Fitting a helical minibinder to a bacterial DUF4143 domain-containing protein

This site posed a problem of mixed chemistry. Methionine, valine and aromatic side chains lay among arginines and glutamates, so a binder had to cover greasy surface while accommodating the charges beside it. The target was a bacterial DUF4143 domain-containing protein, possibly just one domain of it, and the binder was a 92-residue miniprotein. All structures and effects on binding here came from a prediction model, so they are informed guesses rather than measurements.

Target sequence: MNPKKVYCVDNGVVFVTSPSFTRDEGRRLENMVFAELRRRYSEIFYYNENRKECDFIVVRNSVPQLAIQVCYALTAENRKREVDGLLDALSFFKMGHGLILTYNQHDKFSVGDKTIEALPVSEYFKD

Starting binder: NFEEEKQKVIEILQTLMANVSKEIKRLKAELKEAKEEGAEEEEIKEIKYALAYRILAYKYLSYLLRELLRHDSEEMLERVSALVAEEVALSQ

Modelled complex:
């Protein structure tokens, strides 16, 4: 496993950085998701291989458990990028299922042998 | 100094949490009223998503506050302070 960025339990607060503090609901949602994941899991990685990104890879005992994209709103303009990044991470970690956490969108589909589910972050993290 | 800056960030976090708590109360009341008036299911669902999102935001702010209080380092204060600044900007 060769992640570009590691979210670590001992460090407490380790967040994805961005040059902008004023305009990105996507990044706010990403940080909210990270905080929820940190309550539940100790090993969380950021996947970035060239132009392909996946926000969170959750690992337990060296075994990938979850691959998660956070996308406030999937649009015609960003869907390919978000899906391609998730698919690349799924292939790299040899996973069959990936998640896209949104504000209010649902979808479920297959690309090859991979299944991708998009659902609202509030539904995923409900009790 | 460090302790003074830490206290300033704590107070900002507490203010942000209080504001989100007010939004949660308002949305709970709005949801109750919409249900009592027989609003369309789509309107009720939109209010539910807005409410749940604010609850998650409150939990996120609470997490930041807990991390700041748990750790006594300038690095942690700097990181939390940057995130708090983003929250302030988004609330405006």
């Amino acid at each position: 496993m060769n992640p570009k960025k590691v979210y670590c339990v001992d460090n407490g607060v380790v967040f994805v950085t961005s040059p902008s503090f004023t305009r990105d609901e996507g990044r706010r949602l990403e940080n909210m998701v990270f905080a929820e994941l940190r309550r539940r899991y100790s090993e969380i990685f950021y996947y970035n291989e060239n132009r392909k990104e996946c926000d969170f890879i959750v690992v337990r005992n060296s075994v990938p458990q979850l691959a998660i994209q956070v996308c406030y709103a999937l649009t015609a303009e960003n869907r390919k990028r978000e899906v391609d990044g998730l698919l690349d991470a799924l292939s790299f970690f040899k996973m069959g299922h990936g998640l896209i956490l949104t504000y209010n969108q649902h979808d479920k589909f297959s690309v090859g042998d991979k299944t991708i589910e998009a659902l609202p972050v509030s539904e995923y993290f409900k009790d | 100094n460090f302790e003074e800056e830490k206290q300033k960030v704590i107070e900002i976090l507490q203010t942000l949490m209080a504001n989100v708590s007010k939004e949660i109360k308002r949305l709970k009341a709005e949801l109750k009223e919409a249900k009592e008036e027989g609003a369309e299911e789509e309107e009720i669902k939109e209010i539910k998503y807005a409410l749940a999102y604010r609850i998650l935001a409150y939990k996120y702010l609470s997490y930041l506050l807990r991390e700041l209080l748990r750790h006594d380092s300038e690095e942690m204060l700097e990181r939390v302070s940057a995130l708090v600044a983003e929250e302030v900007a988004l609330s405006q």

In the starting model, the binder's second helix laid Tyr49, Tyr53, Leu56, Tyr60 and Tyr63 along the target, while its third helix offered Glu86 and Glu87 to target Arg27 and Arg28. Each variant was made from the current lead, initially this design, and compared with it. Substitutions always refer to the binder.

The first variant combined Ala57Leu, Lys59Pro and Glu86Asp, and the modelled interface deteriorated sharply. Leu57 still touched target Met32, but Pro59 gave up lysine's salt bridge to target Glu36, and the shorter Asp86 only grazed its former partner, target Arg27. Proline may also have disturbed the second helix, although no substitution could be blamed individually.

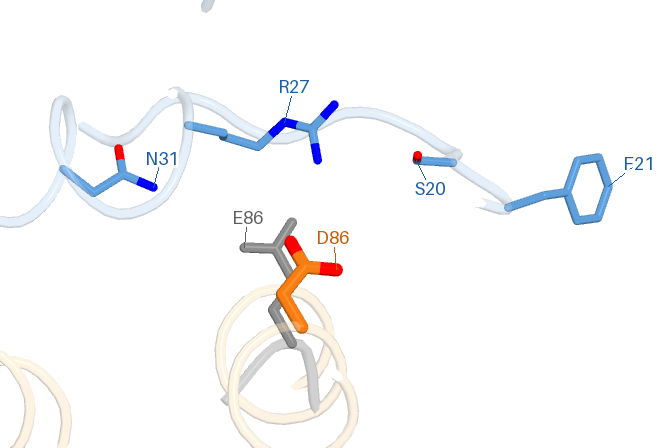
Glu86Asp near target Arg27 and Asn31, with the old side chain gray, the new one orange and target residues blue. Each close-up shows one of several predicted models, with close polar atoms joined by dashes; the description keeps to bonds found in a majority of the models.

Tyr49His, Tyr63Ile and Arg66Glu together were disfavored by the calculation. His49 hydrogen-bonded to target Ser122 and the Tyr103 backbone but lost tyrosine's contacts with Pro120 and Glu123. Ile63 could not keep the hydrogen bond to the target Gly12 backbone. Glu66 removed a positive charge near target Arg39 but found no steady partner. The lost tyrosine contacts may have outweighed that relief.

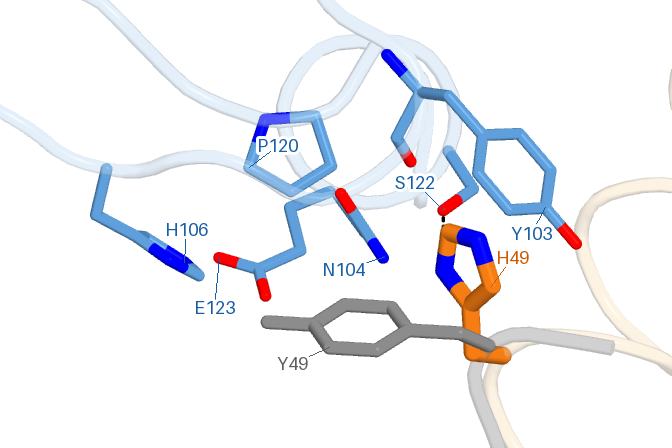
Tyr49His among target Tyr103, Asn104, Pro120, Ser122 and Glu123.

Leu83Asp was far inferior by the score. This third-helix leucine had only brushed target Val13, Phe15 and Asn31. Aspartate formed a salt bridge with target Arg27, while binder Tyr63 lost contact with target Arg38. The new ion pair probably could not pay for placing a charge in largely nonpolar surroundings.

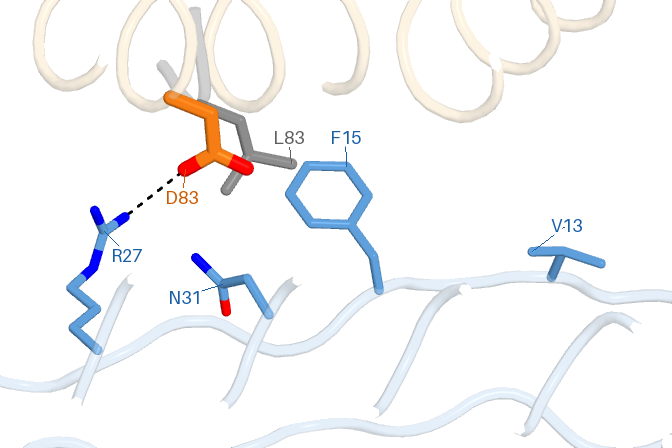
Leu83Asp near target Val13, Phe15, Arg27 and Asn31.

Met76Ile left the score essentially unchanged. Either side chain rested against target Val13, suggesting that both supplied adequate nonpolar surface. New contacts from binder Tyr63 to target Val14 and from binder Ala89 to target Arg23 brought no clear benefit, and Met76 stayed.

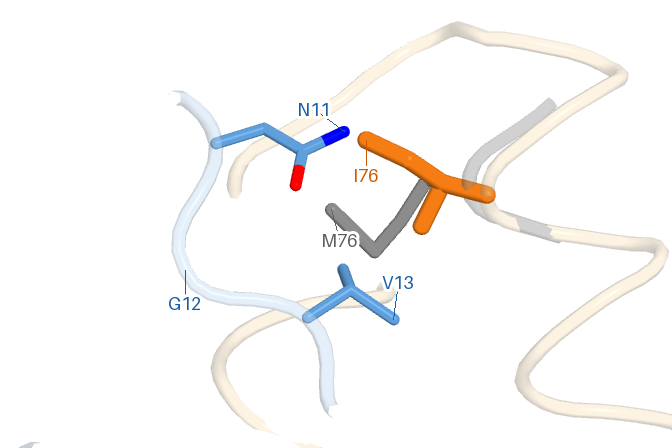
Met76Ile beside target Asn11, Gly12 and Val13.

With Leu83Ile, the modelled interface deteriorated. Isoleucine made only glancing contact with target Val14 and Phe15, much as leucine had with its neighbors, so the contacts explained little. Branching next to the backbone suits a helix less well, which may have mattered.

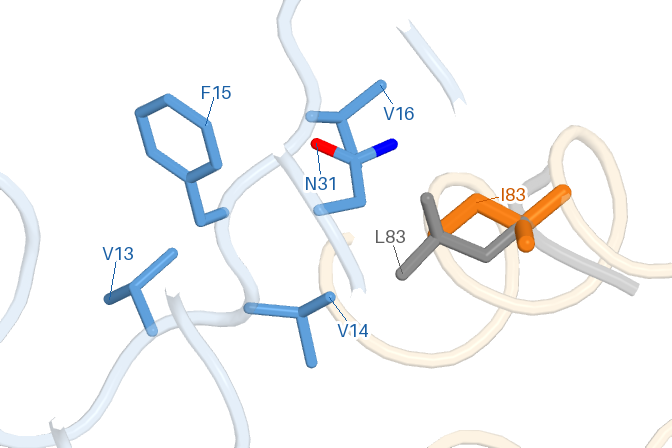
Leu83Ile near target Val13, Val14, Phe15 and Val16.

The calculation also disfavored Leu83Val, even though valine settled against target Thr17 and binder Arg79 gained contact with target Val13. Leucine had now outperformed aspartate, isoleucine and valine, all poorer helix formers, so it may have served mainly to support the binder's own structure.

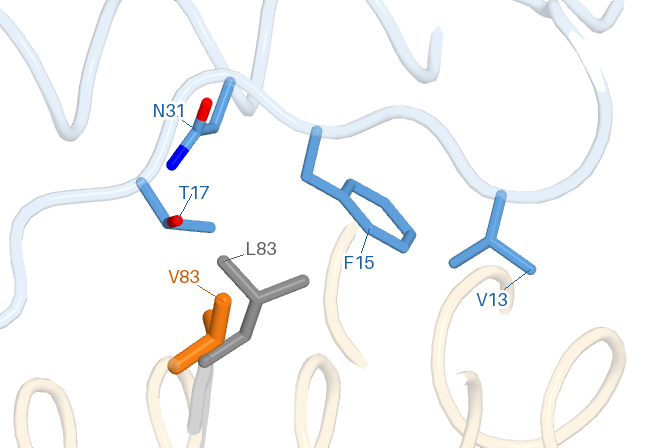
Leu83Val near target Val13, Phe15 and Thr17.

Ala89Pro, near the end of the third helix, was inferior by the score. Alanine had no steady target contact, and proline merely grazed target Arg23. Elsewhere, binder Tyr53 left target Met32 for Val121 and backbone hydrogen bonds, while binder Tyr49 and Leu90 lost target Tyr103 and Arg28, respectively. Proline plausibly distorted the helix and changed how the binder sat.

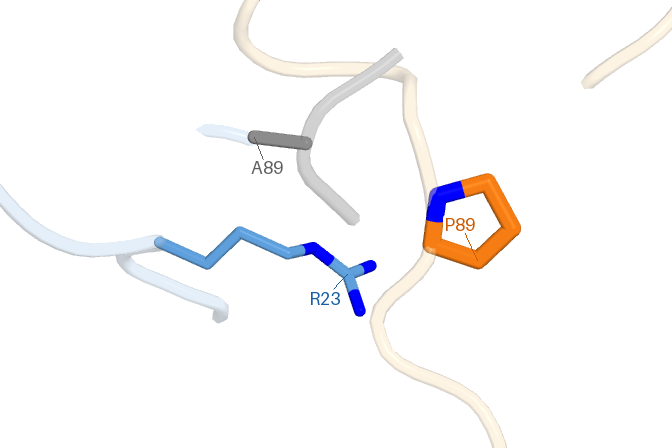
Ala89Pro beside target Arg23, with the old binder laid onto the new pose.

His71Phe, Val80Leu and Glu87Gln were disfavored as a set. Phe71, in a binder loop, gained contact with target Gly12, whereas Leu80 lost valine's light touch on target Val13. Gln87 reduced the salt bridge with target Arg28 to a hydrogen bond, and binder Arg70 came close to the similarly charged target Arg38. Poorer charge pairing was a possible cause.

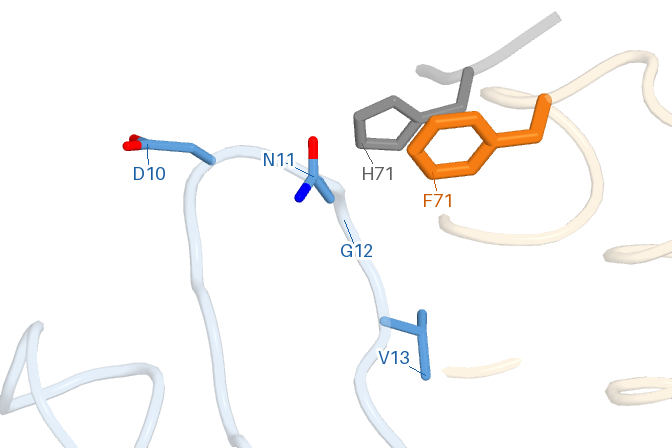
His71Phe near target Asp10, Asn11, Gly12 and Val13.

Arg79Thr was about level with the current lead by the score. A faint contact with target Val13 became an equally faint one with Phe15, so this third-helix position seemed to contribute little at that stage. Arg79 was retained.

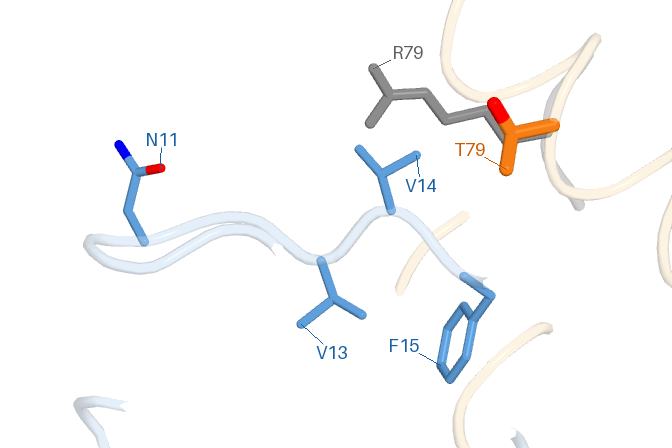
Arg79Thr near target Val13, Val14 and Phe15.

With Ala52Gly, Lys59Arg and Glu86Leu, the modelled interface improved. Gly52 largely withdrew from target Ser122, and binder Leu56 gained contact with target Phe125. Arg59 preserved the salt bridge to target Glu36, though it lay near the positive Arg40. Leu86 exchanged the salt bridge with target Arg27 for packing against Phe15. Extra nonpolar contact may have driven the gain, but the contributions were not separated. All three substitutions were carried forward in the new lead.

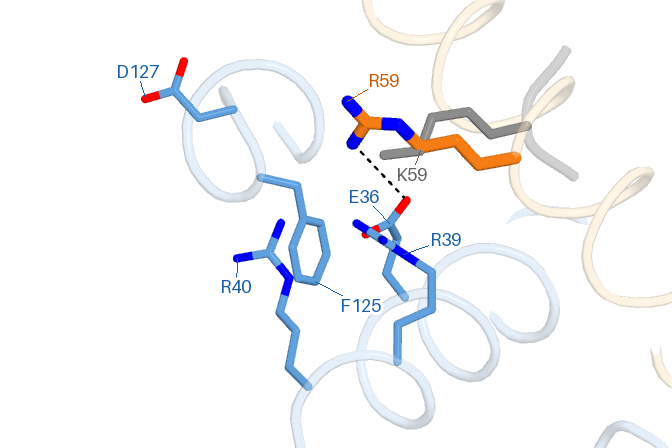
Lys59Arg near target Glu36, Arg39, Arg40 and Phe125.

Tyr60Glu, Arg79Tyr and Leu86Ala were strongly disfavored by the calculation. Glu60 put a carboxylate where an aromatic ring had covered target Asn31 and Met32. Tyr79 traded a salt bridge with target Asp10, present in the current lead, for contact with Phe15 and Val16, and Ala86 touched target Phe21 instead of Phe15. The binder shifted, and its Tyr53 and Ala57 both left target Met32. Losing that cover probably hurt.

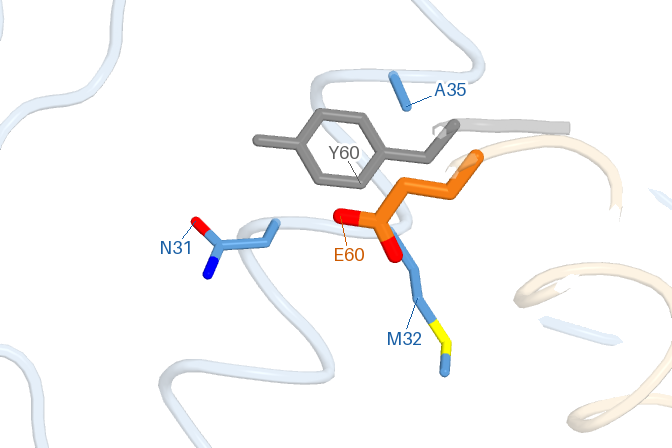
Tyr60Glu beside target Asn31, Met32 and Ala35.

The combination of Tyr53Trp, Arg59Glu and Leu86Glu was also far inferior by the score. Trp53 kept tyrosine's nonpolar partners and added target Val121, but lost the hydrogen bond to target Glu25. Glu59 paired with target Arg39 instead of Glu36, and Glu86 returned to target Arg27. The binder moved, taking its Ala57 off target Met32, so attractive individual ion pairs apparently did not ensure a good overall fit.

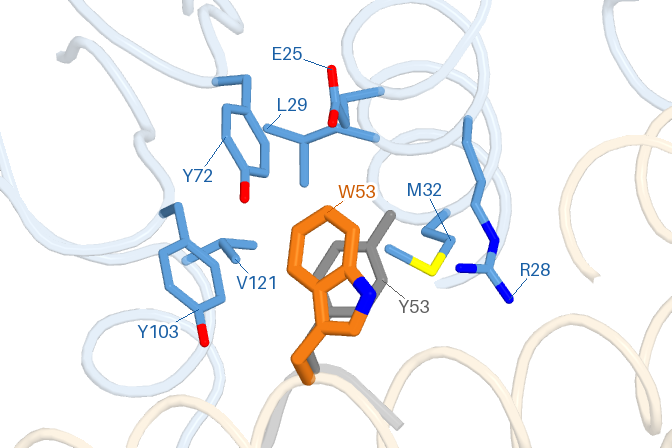
Tyr53Trp among target Glu25, Leu29, Met32, Tyr72, Tyr103 and Val121.

Lys48Arg was neither favored nor disfavored to any real degree. Both positively charged side chains just skimmed target Ser122 at the edge of the interface, and Lys48 remained.

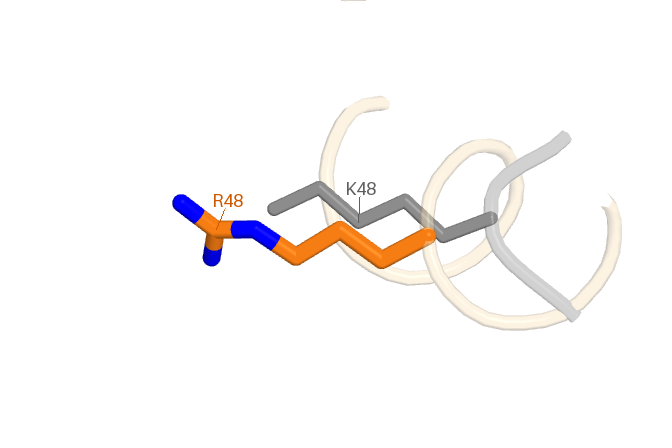
Lys48Arg, with no target residue close enough to be drawn.

Under Tyr49Trp, Leu56Phe and Arg59Ile, the modelled interface deteriorated severely. The binder could no longer be placed reliably, so no new contacts could be read. The changes enlarged the side chains that had fitted against target Tyr103 and Pro120 and against Val121 and Phe125, and removed the charge paired with target Glu36. Crowding and lost charge pairing were both possible causes.

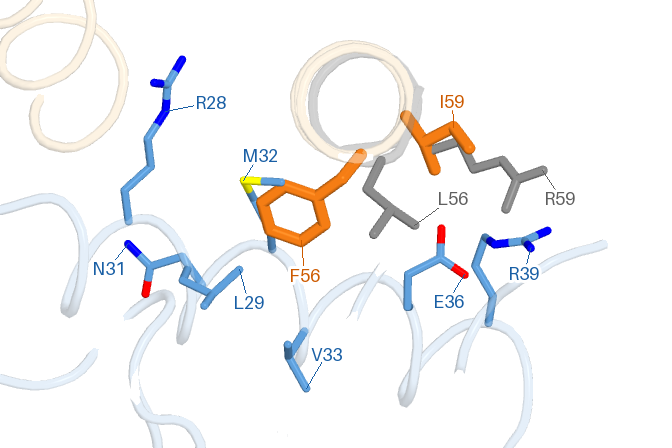
Leu56Phe and Arg59Ile laid onto the earlier pose, near target Met32, Glu36 and Arg39.

Leu56Tyr alone was heavily disfavored by the calculation and likewise gave no trustworthy binding arrangement. Leucine had nestled against target Glu36, Val121 and Phe125. That space was probably too tight for a rigid aromatic ring, an inference consistent with the phenylalanine variant.

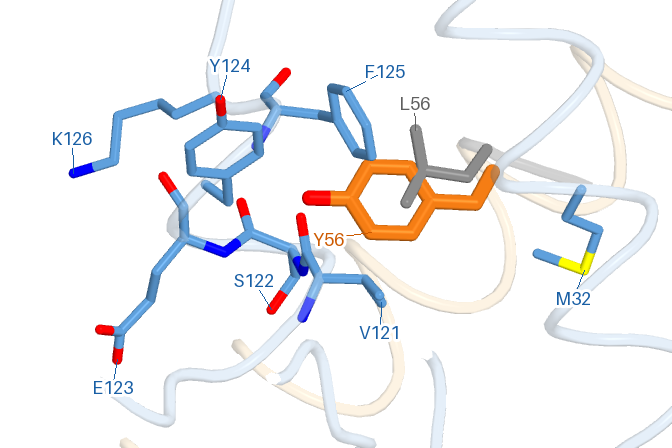
Leu56Tyr laid onto the earlier pose, near target Met32, Val121 and Phe125.

Ala50Pro made little difference to the score. Alanine's backbone hydrogen bond to target Tyr103 gave way to a light touch. Hydrogen bonds from binder Tyr49 to target Glu123 and from binder Arg59 to the target Phe125 backbone may have compensated. Ala50 was kept.

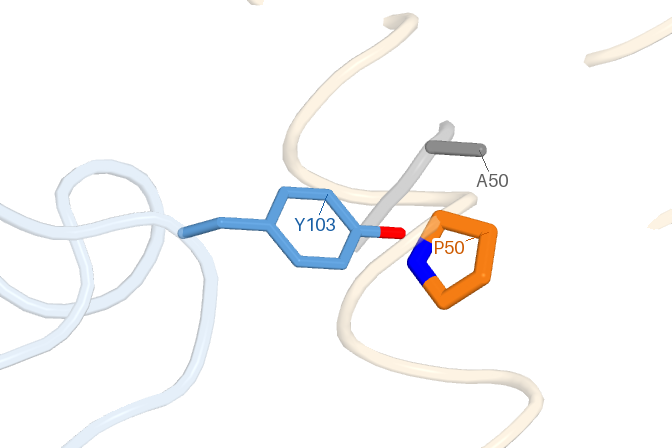
Ala50Pro beside target Tyr103.

Ala57Leu on its own was favored by the calculation. Alanine had touched target Met32, and leucine kept that contact while also reaching target Arg28, though binder Tyr53 lost target Leu29. Leucine presumably filled spare room beside the methionine and arginine's hydrocarbon stem. This became the current lead, and it suggested that the first variant had suffered from its other substitutions.

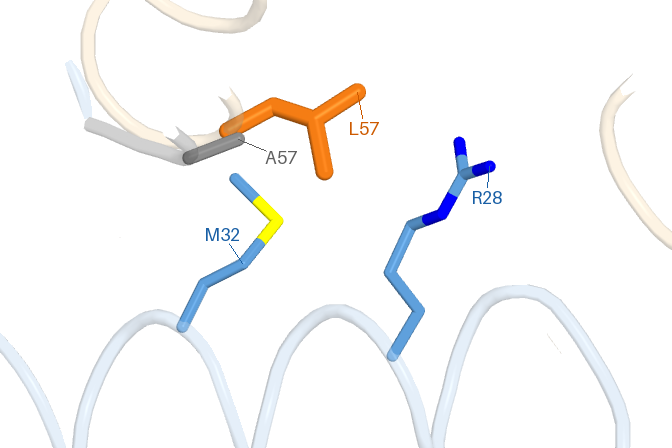
Ala57Leu against target Arg28 and Met32.

Leu57Gln, Arg59Ile and Tyr60Val together were far inferior by the score, and the position of the binder became uncertain. They replaced the leucine on target Met32 with a polar side chain, shrank the cover over target Asn31 and Met32, and removed the salt bridge to target Glu36. Any of these could have contributed.

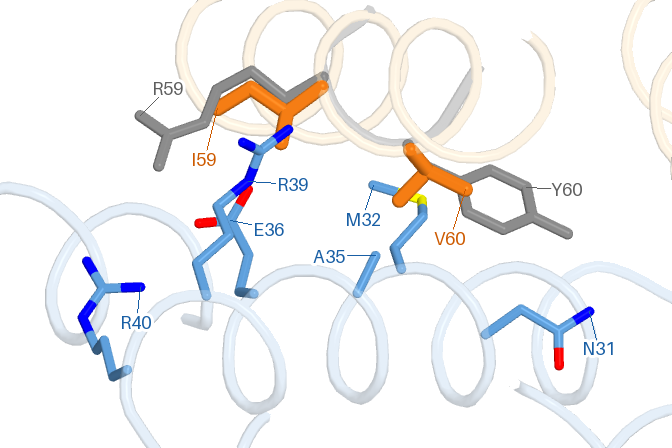
Arg59Ile and Tyr60Val laid onto the earlier pose, near target Asn31, Met32, Glu36 and Arg39.

With Leu56Glu, Arg79Leu and Leu90Phe, the modelled interface deteriorated greatly. The binder shifted, and Glu56 hydrogen-bonded to target Tyr103, away from leucine's place by Glu36, Val121 and Phe125. Leu79 moved from target Val13 and Val16 to Phe34 and Ala35, while Phe90 lost leucine's hold on target Asp24 and Arg28. Binder Tyr49 and Ala50 also lost target Tyr103. An acid probably suited position 56 poorly, given the nonpolar patch and nearby glutamate, but it was not tested alone.

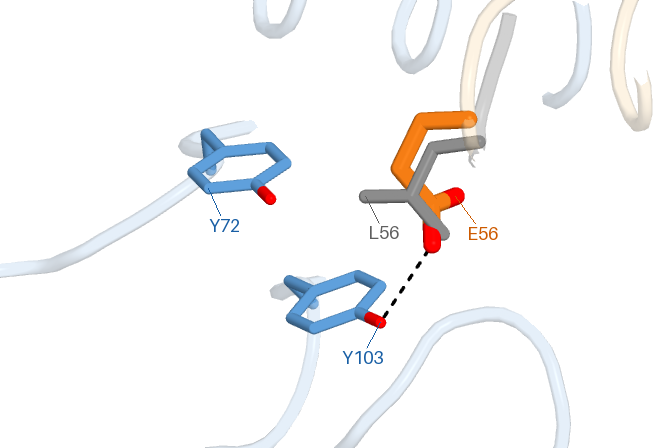
Leu56Glu near target Tyr72 and Tyr103, with the old binder laid onto the new pose.

The best design overall carried Ala52Gly, Ala57Leu, Lys59Arg and Glu86Leu. It was superior to the start by the score, and its interface was predicted with confidence.

Final binder: NFEEEKQKVIEILQTLMANVSKEIKRLKAELKEAKEEGAEEEEIKEIKYALGYRILLYRYLSYLLRELLRHDSEEMLERVSALVALEVALSQ

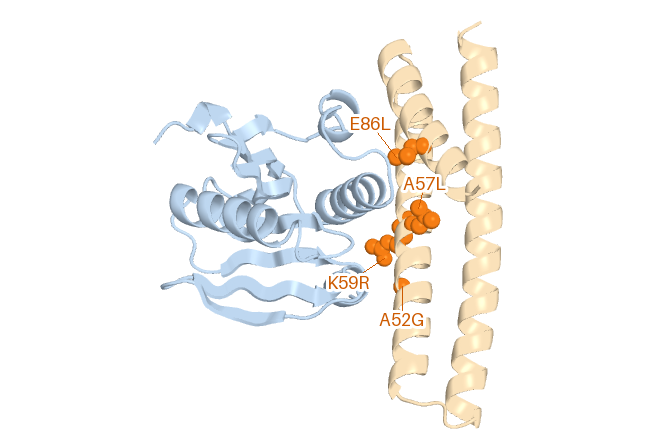
The final complex, with the target pale blue, the binder pale orange and side chains that differ from the start as orange spheres.

For this target, the predictions favored a second helix that covered Met32 and the nonpolar surface around it. Binder Tyr53, Leu57 and Tyr60 shared that methionine, with Leu57 the only gain traced to a single substitution. Binder Tyr49 lay against target Tyr103 and Pro120, Tyr63 rested on target Ala35, and Leu56 provided a compact hydrophobic fit at target Val121 and Phe125. Every lead kept a positive residue at 59 for target Glu36, and Glu87 and Leu90 against target Arg28, although these were only ever changed alongside other positions. Leu86 came with an improvement, but its contact with target Phe15 was not evident in the final model.

The predictions argued against aromatic bulk at binder position 56, replacing Leu83 with an acid or a beta-branched residue, and proline at 89. Less directly, they argued against acids at 56 and 60 and against losing the positive charge at 59. Positions 48, 50, 76 and 79 each tolerated a substitution. Throughout, keeping the nonpolar core seated appeared to matter more for predicted binding than adding a salt bridge.